# Shaping a nanobody against a Bacteroidota phospholipid-binding protein

A proline in a run of greasy loop residues marked the site on this target, a Bacteroidota phospholipid-binding protein of the PBP family. Everything here about structure and binding was calculated, and none of it was measured at the bench.

Target: MKLISSVFKNGETIPKKYTCEGPNISPPLQFIDIPSKTYSLVLTVVDADTLGETPWVHWLVFNIPGTSNGFEEGAVSPGSIEGLCNGNTFGYEGPCPPENKHRYVFKLYALDIVLPLAPESNKETVLKLSKGHVIEEAELVGIYQKEKLIKEKVK

Starting nanobody: QVQLVESGGGLVQPGGSLRLSCAASGFIDDIVIMGWYRQAPGKQRELVARFIAGEITEYADSVKGRFTISGDNAKNTVYLQMNSLKPEDTAVYYCNAIKILRPPLGGWDEYWGQGTQVTVSS

Backbone model:
């Protein structure tokens, strides 16, 4: 199984369009070679370089249909549930690092179940209930540093 | 098939305590959530507490700090310790369990107990 985007490669900069410095919409994603036993998927997006004790959750999507080929820009597959993120919001919250370059880890989990969880569920609950049901995982890492900070350094 | 057997309800004075128990029996493999709901006369059934994946606890705001859900995974039993009880806690308390369905069925089943009466009155 692979997780890719048409707008950035693994280890590359996430375009401004998908960040707090632009329209701040979700990037398009493609799910490749999903295991045939997959009933649902989970997608998490976290800031791996958060200064706090735990990574900041920017996006949580669960009960993604096992037949999904990915997400179009600014959308999720029909039937998917967008869960509770650390900003007390639902849906995609784009990169907005206060300092330096941060890594944003997109992680896809293929599950052999559908999760009996409410939309208000957070990452901890979703992943805990997924334990023992994960068939395969995939990862895509994007990086971002605010353009304002980059321009100030160059000058 | 899953049967849920509730116990521990009764009459208690305001400020008192009760401990509810719910034991699951039958085809109990793949029960992933157990919890408590309550229904007062003329009101909708509402969530009280959930015990998710044998670890994660969730509470209604009205009971936080007063009620504690816990479980014994070896016995497929959950408990609701109810402290500092108020007249507003008077309701029928229902045990609930959610069992996941593995392939080829998929989805989940939900089971309910018959309820146990809790009455908080002087």
């Amino acid at each position: 199984m692979k997780l890719i985007s048409s707008v950035f490669k693994n280890g590359e900069t996430i375009p401004k369009k998908y960040t707090c410095e632009g329209p701040n919409i979700s990037p398009p994603l493609q799910f490749i070679d999903i295991p045939s036993k997959t009933y649902s998927l989970v997608l998490t997006v976290v800031d791996a370089d958060t200064l706090g004790e735990t990574p900041w959750v920017h996006w949580l999507v669960f009960n993604i249909p096992g037949t999904s080929n990915g997400f179009e820009e600014g959308a999720v597959s029909p039937g998917s549930i967008e869960g509770l993120c650390n900003g007390n919001t639902f849906g995609y919250e784009g990169p907005c690092p206060p300092e330096n370059k941060h890594r944003y880890v997109f992680k896809l989990y293929a599950l052999d179940i559908v999760l009996p969880l409410a939309p208000e569920s957070n990452k901890e609950t979703v992943l805990k209930l997924s334990k023992g049901h994960v068939i395969e995982e995939a990862e895509l890492v994007g990086i971002y540093q605010k353009e304002k900070l980059i321009k100030e350094k160059v000058k | 098939q899953v049967q849920l057997v509730e116990s521990g309800g009764g009459l208690v004075q305001p400020g008192g305590s009760l401990r509810l128990s719910c034991a699951a029996s039958g085809f109990i493999d793949d029960i992933v959530i157990m919890g408590w709901y309550r229904q007062a006369p003329g009101k909708q059934r509402e969530l009280v507490a959930r015990f998710i994946a044998g670890e994660i606890t969730e509470y209604a705001d009205s009971v936080k700090g007063r009620f504690t859900i816990s479980g014994d995974n070896a016995k497929n039993t959950v408990y609701l310790q109810m402290n500092s009880l108020k007249p507003e806690d008077t309701a029928v308390y229902y045990c609930n369990a959610i069992k996941i369905l593995r392939p080829p069925l998929g989805g989940w089943d939900e089971y309910w107990g018959q309820g146990t009466q809790v009455t908080v009155s002087s």

Numbering runs sequentially along each chain, without an antibody scheme. The proline, target Pro116, met the nanobody's CDR1 and CDR3 loops, while CDR2 lay against a helix bearing target Thr125 and Lys128. Each mutant was built on, and compared with, the best design so far, called the template.

## Aspartate in place of Pro103

Binder Pro103, in CDR3, rested against target Tyr39 and Asp112. With aspartate there, predicted binding was about the same, and the template stayed. The aspartate only grazed Tyr39, and binder Pro104 traded its backbone hydrogen bond to that tyrosine for nonpolar contact. Binder Arg102 gained a salt bridge to Asp112, perhaps offsetting the losses.

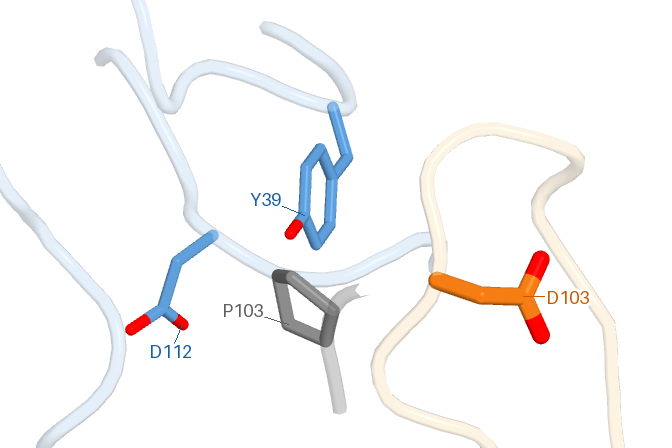
Aspartate in place of Pro103 near target Tyr39 and Asp112, with the old side chain gray, the new one orange and target residues blue. Here and below, any dashes link polar atoms that lie close in one sampled model; some don't hold up in repeat predictions, and the text doesn't count them.

## Leucine in place of Ile33, isoleucine in place of Gly106

Binder Ile33, in CDR1, touched target Pro116, while Gly106 in CDR3 skimmed target Tyr39. The mutant ranked level with the template and was set aside. Leucine kept the proline contact, the new isoleucine met Tyr39, and binder Ile52 reached target Leu129. Extra nonpolar contact brought no evident gain.

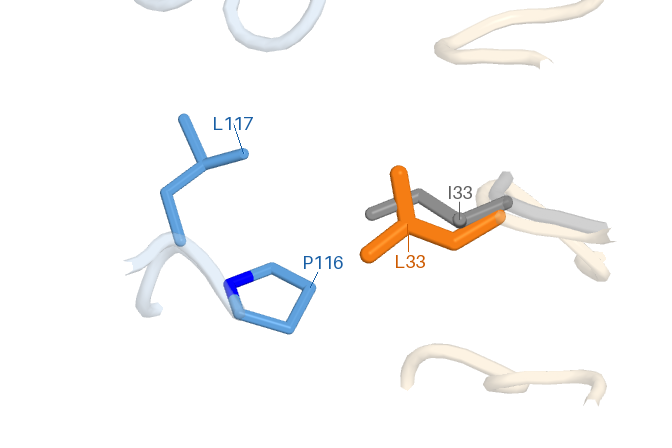
Leucine in place of Ile33, with target Pro116 and Leu117.

## Phenylalanine in place of Val32, threonine in place of Ile98

Binder Val32, in CDR1, lay against target Leu129, and Ile98, in CDR3, against target Pro116. Together these swaps were predicted to impair binding severely and were dropped. No reliable placement of the nanobody emerged. Crowding by the ring or a polar hydroxyl beside the proline could have been responsible.

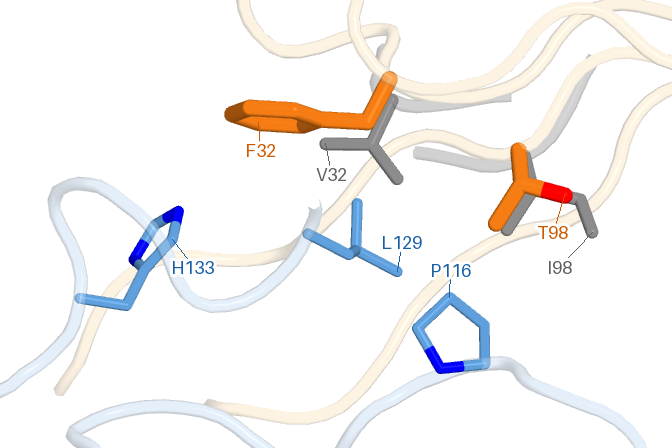
Phenylalanine in place of Val32 and threonine in place of Ile98, with target Pro116, Leu129 and His133.

## Leucine in place of Val32

The same valine beside target Leu129 was now changed alone. Predicted binding was far weaker, so valine stayed. Again the model could not settle on a pose. Leucine is only one carbon larger, which suggested little spare room here.

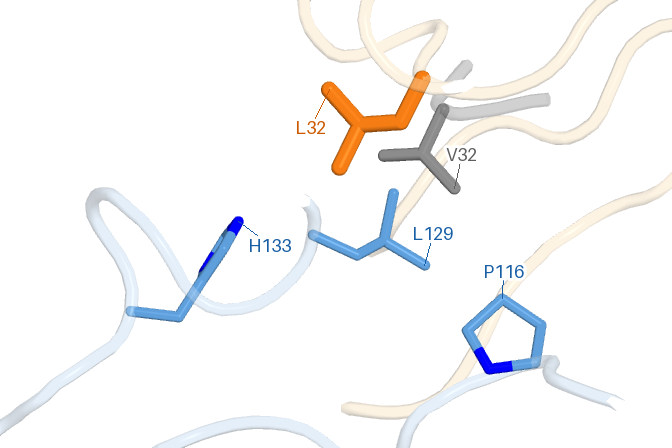
Leucine in place of Val32, with target Pro116, Leu129 and His133.

## Tryptophan in place of Ile56, leucine in place of Ile100

Binder Ile56, in CDR2, lay across target Glu124, Thr125 and Lys128; Ile100, in CDR3, touched target Ile113 and Pro116. This mutant ranked far worse and was discarded. Its binding arrangement was uncertain. Tryptophan may have been too bulky against the helix, but the pairing left the cause open.

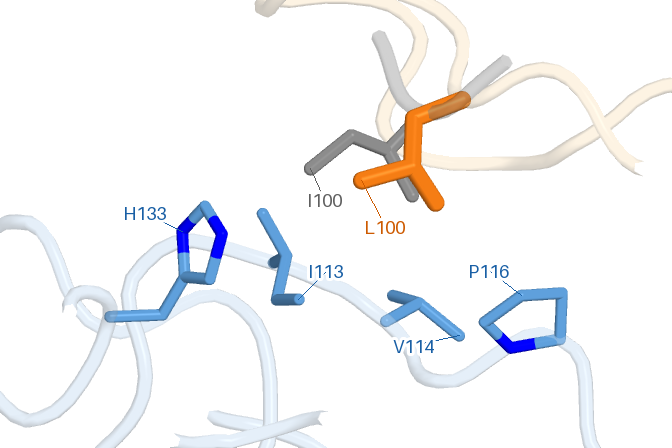
Leucine in place of Ile100, with target Ile113, Val114, Pro116 and His133.

## Threonine in place of Arg102

Binder Arg102, in CDR3, only brushed target Asp112 and His133. The swap left predicted binding essentially unchanged and was not kept. Threonine made no persistent contact, so the arginine had probably contributed little in this template.

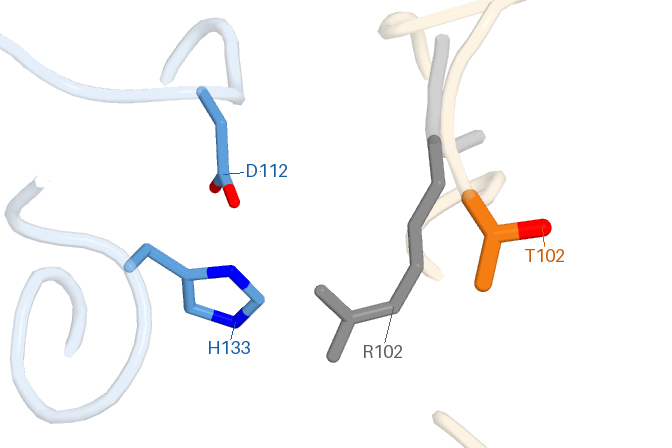
Threonine in place of Arg102, with target Asp112 and His133.

## Glycine in place of Val32, methionine in place of Gly107

Binder Val32 leaned on target Leu129, whereas Gly107, in CDR3, had no lasting contact. The pair was predicted to improve binding and became the template.

Glycine hardly reached Leu129, but binder Ile33 and Ile100 now did. Methionine met target Val114, and binder Pro104 lost its hydrogen bond to target Tyr39. Removing the valine may have let its neighbors close in, consistent with the poor showing of larger residues there, though methionine's flexible, greasy chain could also have helped.

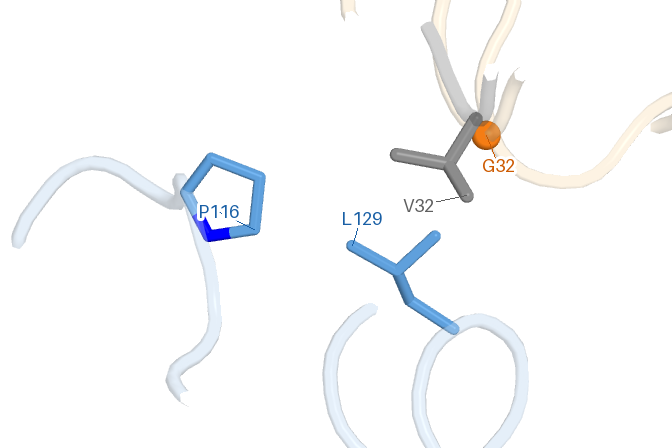
Glycine in place of Val32, with target Pro116 and Leu129.

## Phenylalanine in place of Met107, valine in place of Trp108

Binder Met107 touched target Val114, and its CDR3 neighbor Trp108 spanned Val114, Leu115 and Pro116. By the model, this mutant was much less likely to bind, and the template stood. Phenylalanine found no stable contact, and valine reached only Pro116. Losing the broad indole ring over the target loop was a plausible cause, though it was not isolated.

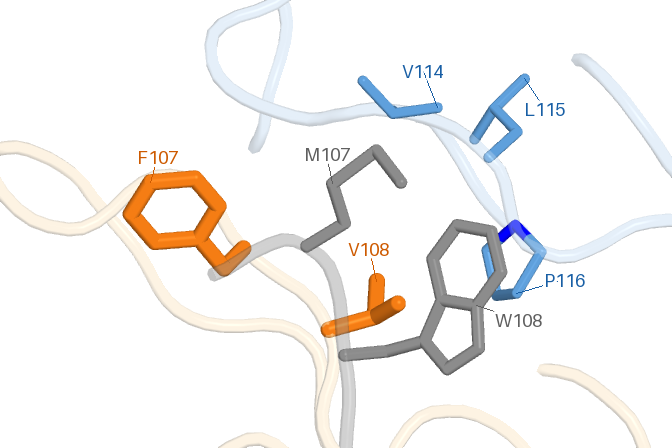
Phenylalanine in place of Met107 and valine in place of Trp108, with target Val114, Leu115 and Pro116.

## Leucine in place of Ile100

Binder Ile100 now touched target Ile113, Pro116 and Leu129. With leucine, predicted binding was stronger, and the swap was carried forward.

Leucine kept those partners and added target His133, to which binder Asp30 formed a hydrogen bond. Binder Pro103 met target Asp112, and Pro104 regained its backbone bond to target Tyr39. Branching farther from the backbone probably suited this patch. The result also cast suspicion on tryptophan at 56 in the earlier pairing, although the template had since changed.

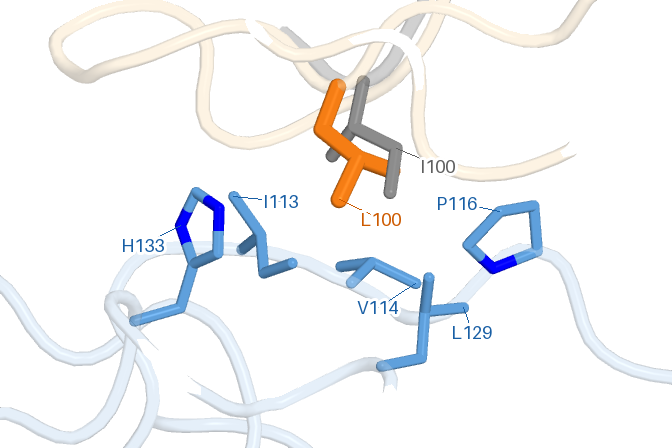
Leucine in place of Ile100, with target Ile113, Val114, Pro116, Leu129 and His133.

## Isoleucine in place of Leu100, arginine in place of Gly106

Binder Leu100 sat among target Ile113, Pro116, Leu129 and His133, while Gly106 made a backbone-to-backbone hydrogen bond with target Val114. The mutant ranked much worse and was rejected. No trustworthy pose remained to explain why. Isoleucine had been workable before, so the size of the drop probably reflected the combination.

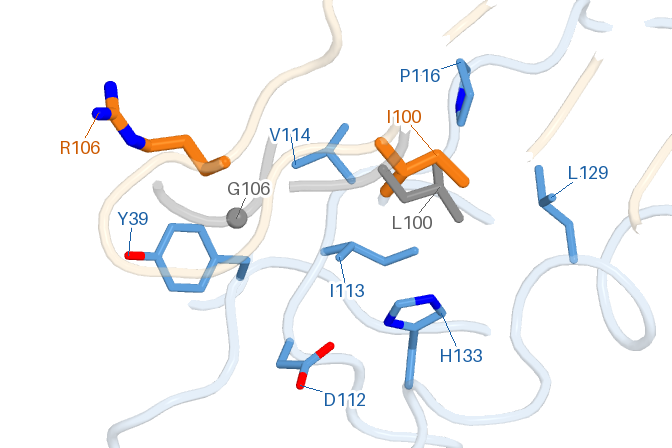
Isoleucine in place of Leu100 and arginine in place of Gly106, with target residues including Ile113, Val114, Pro116 and Leu129.

## Aspartate in place of Pro103, on the Leu100 template

Binder Pro103 again rested on target Tyr39 and Asp112. This time aspartate was predicted to impair binding, and proline stayed. Aspartate scarcely met Tyr39. Binder Asp30 and Pro104 lost their hydrogen bonds, and Met107 left target Val114. Proline's rigidity may have supported this particular CDR3 arrangement, since the same swap had been neutral earlier.

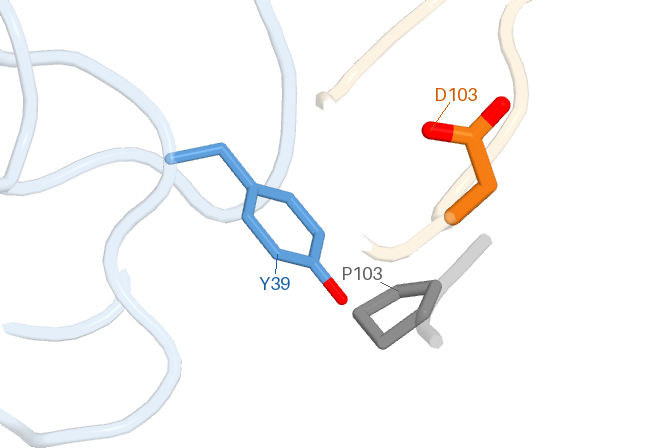
Aspartate in place of Pro103 near target Tyr39, with the old binder laid onto the new pose.

## Serine in place of Pro103, leucine in place of Pro104

Binder Pro103 touched target Tyr39 and Asp112, and Pro104 hydrogen-bonded to Tyr39 through its backbone. The mutant was expected to be a far weaker binder and was not adopted.

Serine grazed Tyr39, leucine lay against it, and binder Arg102 met Asp112. However, binder Gly106 and Met107 both let go of target Val114, and Asp30 lost its bond to target His133. Removing both prolines probably loosened the loop.

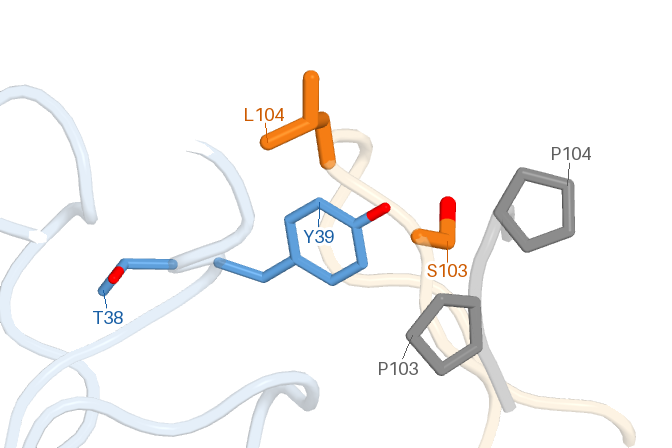
Serine in place of Pro103 and leucine in place of Pro104 near target Thr38 and Tyr39, with the old binder laid onto the new pose.

## Phenylalanine in place of Ala53, tyrosine in place of Leu101

Binder Ala53, in CDR2, sat against target Lys128 and Leu129; Leu101, in CDR3, lightly touched target Ile113. Predicted binding was much weaker, leaving the template unchanged. The complex could not be placed with confidence. A ring replacing a small methyl group may have collided with the helix, though tyrosine could share the blame.

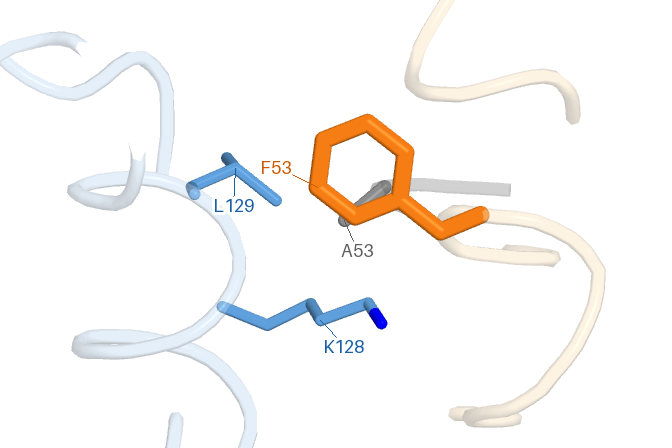
Phenylalanine in place of Ala53, with target Lys128 and Leu129.

## Phenylalanine in place of Met107

Binder Met107 lay on target Val114. Phenylalanine ranked about equally, so methionine remained. The ring kept the Val114 contact, suggesting that either nonpolar side chain would serve. That pointed to the loss of Trp108 as the likelier problem in the earlier pair, albeit on a different template.

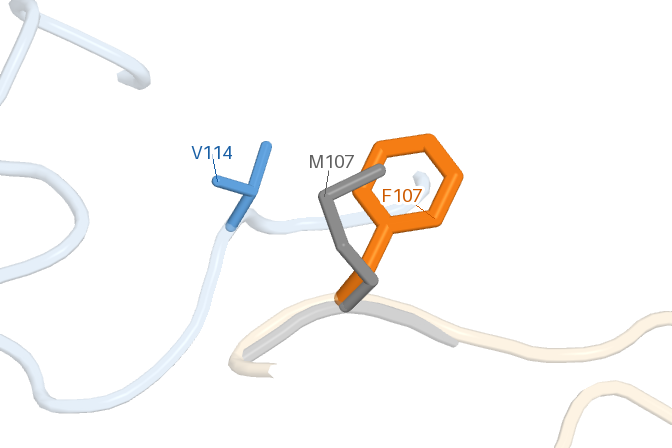
Phenylalanine in place of Met107, with target Val114.

## Aspartate in place of Pro103, arginine in place of Gly106

Binder Pro103 contacted target Tyr39 and Asp112, and Gly106 bonded to the backbone of target Val114. This combination was expected to be a stronger binder and became the template.

Aspartate only skimmed Tyr39, and the new arginine had no regular partner on the target. Binder Arg102 settled against Asp112 and Pro104 against Tyr39, though Pro104's hydrogen bond disappeared and binder Asp30 and Leu100 left target His133. These contacts did not clearly explain the gain. Both swaps had appeared in poorer mutants, so their opposite charges may have jointly favored another loop shape.

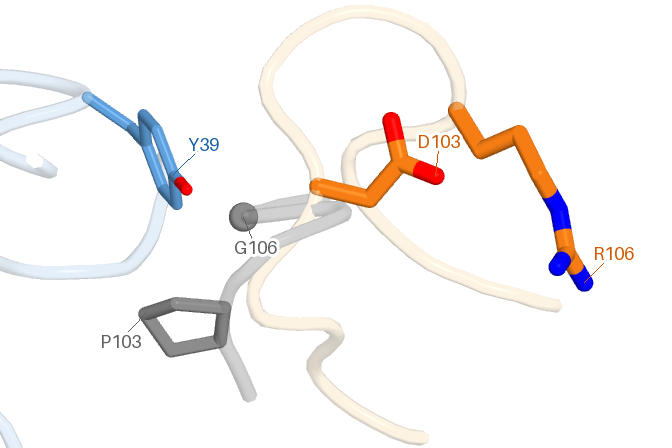
Aspartate in place of Pro103 and arginine in place of Gly106 near target Tyr39, with the old binder laid onto the new pose.

## Glycine in place of Glu55, tyrosine in place of Trp108

Binder Glu55, in CDR2, formed a salt bridge with target Lys128, while Trp108 covered target Val114, Leu115 and Pro116. The mutant ranked worse and was not retained.

Glycine lost the bridge, and tyrosine reached only Pro116. Binder Ala53 left the helix and Ile56 left target Thr125. New contacts, from binder Asp30 to target His133 and from the binder's Gly54 backbone to Lys128, apparently did not compensate. Either swap could have caused the decline.

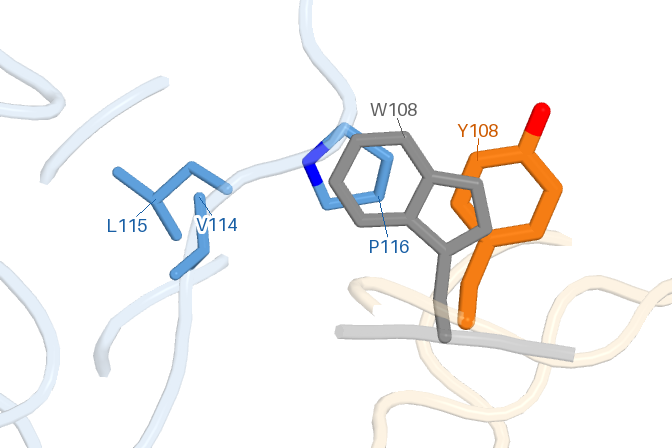
Tyrosine in place of Trp108, with target Val114, Leu115 and Pro116.

## The final design and the target's preferences

The best design carried Gly32, Leu100, Asp103, Arg106 and Met107. It ranked far better than the start, with a confidently predicted interface.

Final nanobody: QVQLVESGGGLVQPGGSLRLSCAASGFIDDIGIMGWYRQAPGKQRELVARFIAGEITEYADSVKGRFTISGDNAKNTVYLQMNSLKPEDTAVYYCNAIKLLRDPLRMWDEYWGQGTQVTVSS

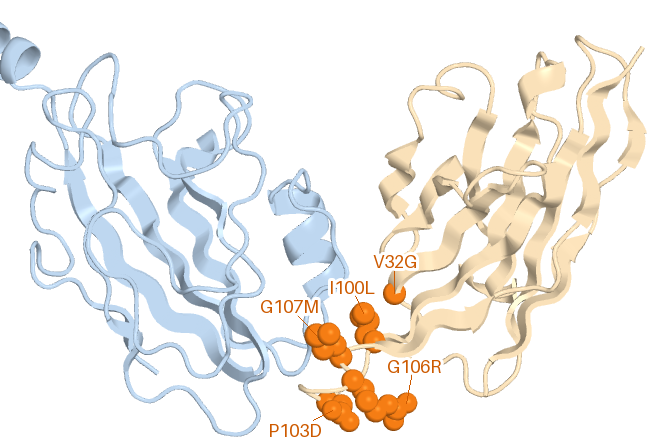
The whole final complex, target pale blue and binder pale orange, with side chains that differ from the start as orange spheres.

The predictions favored nonpolar cover over the target's Ile113-to-Pro116 loop and Leu129. Binder Ile33, Ile98, Leu100 and Trp108 surrounded Pro116, with leucine preferred to isoleucine at 100, while methionine or phenylalanine at 107 met Val114. Along the target helix, the favored design kept nonpolar Ile52, Ala53 and Ile56, with acidic Glu55 paired to target Lys128. At the other edge, binder Arg102 formed a salt bridge with target Asp112, and Pro104 rested on target Tyr39.

The clearest thing to avoid was added bulk at binder position 32, where the best design had glycine. Large rings at 53 or 56, smaller residues at 108 and removal of both CDR3 prolines were also disfavored, though only in paired swaps. Aspartate at 103 was favored only alongside arginine at 106, so the predictions supported treating those positions as a unit.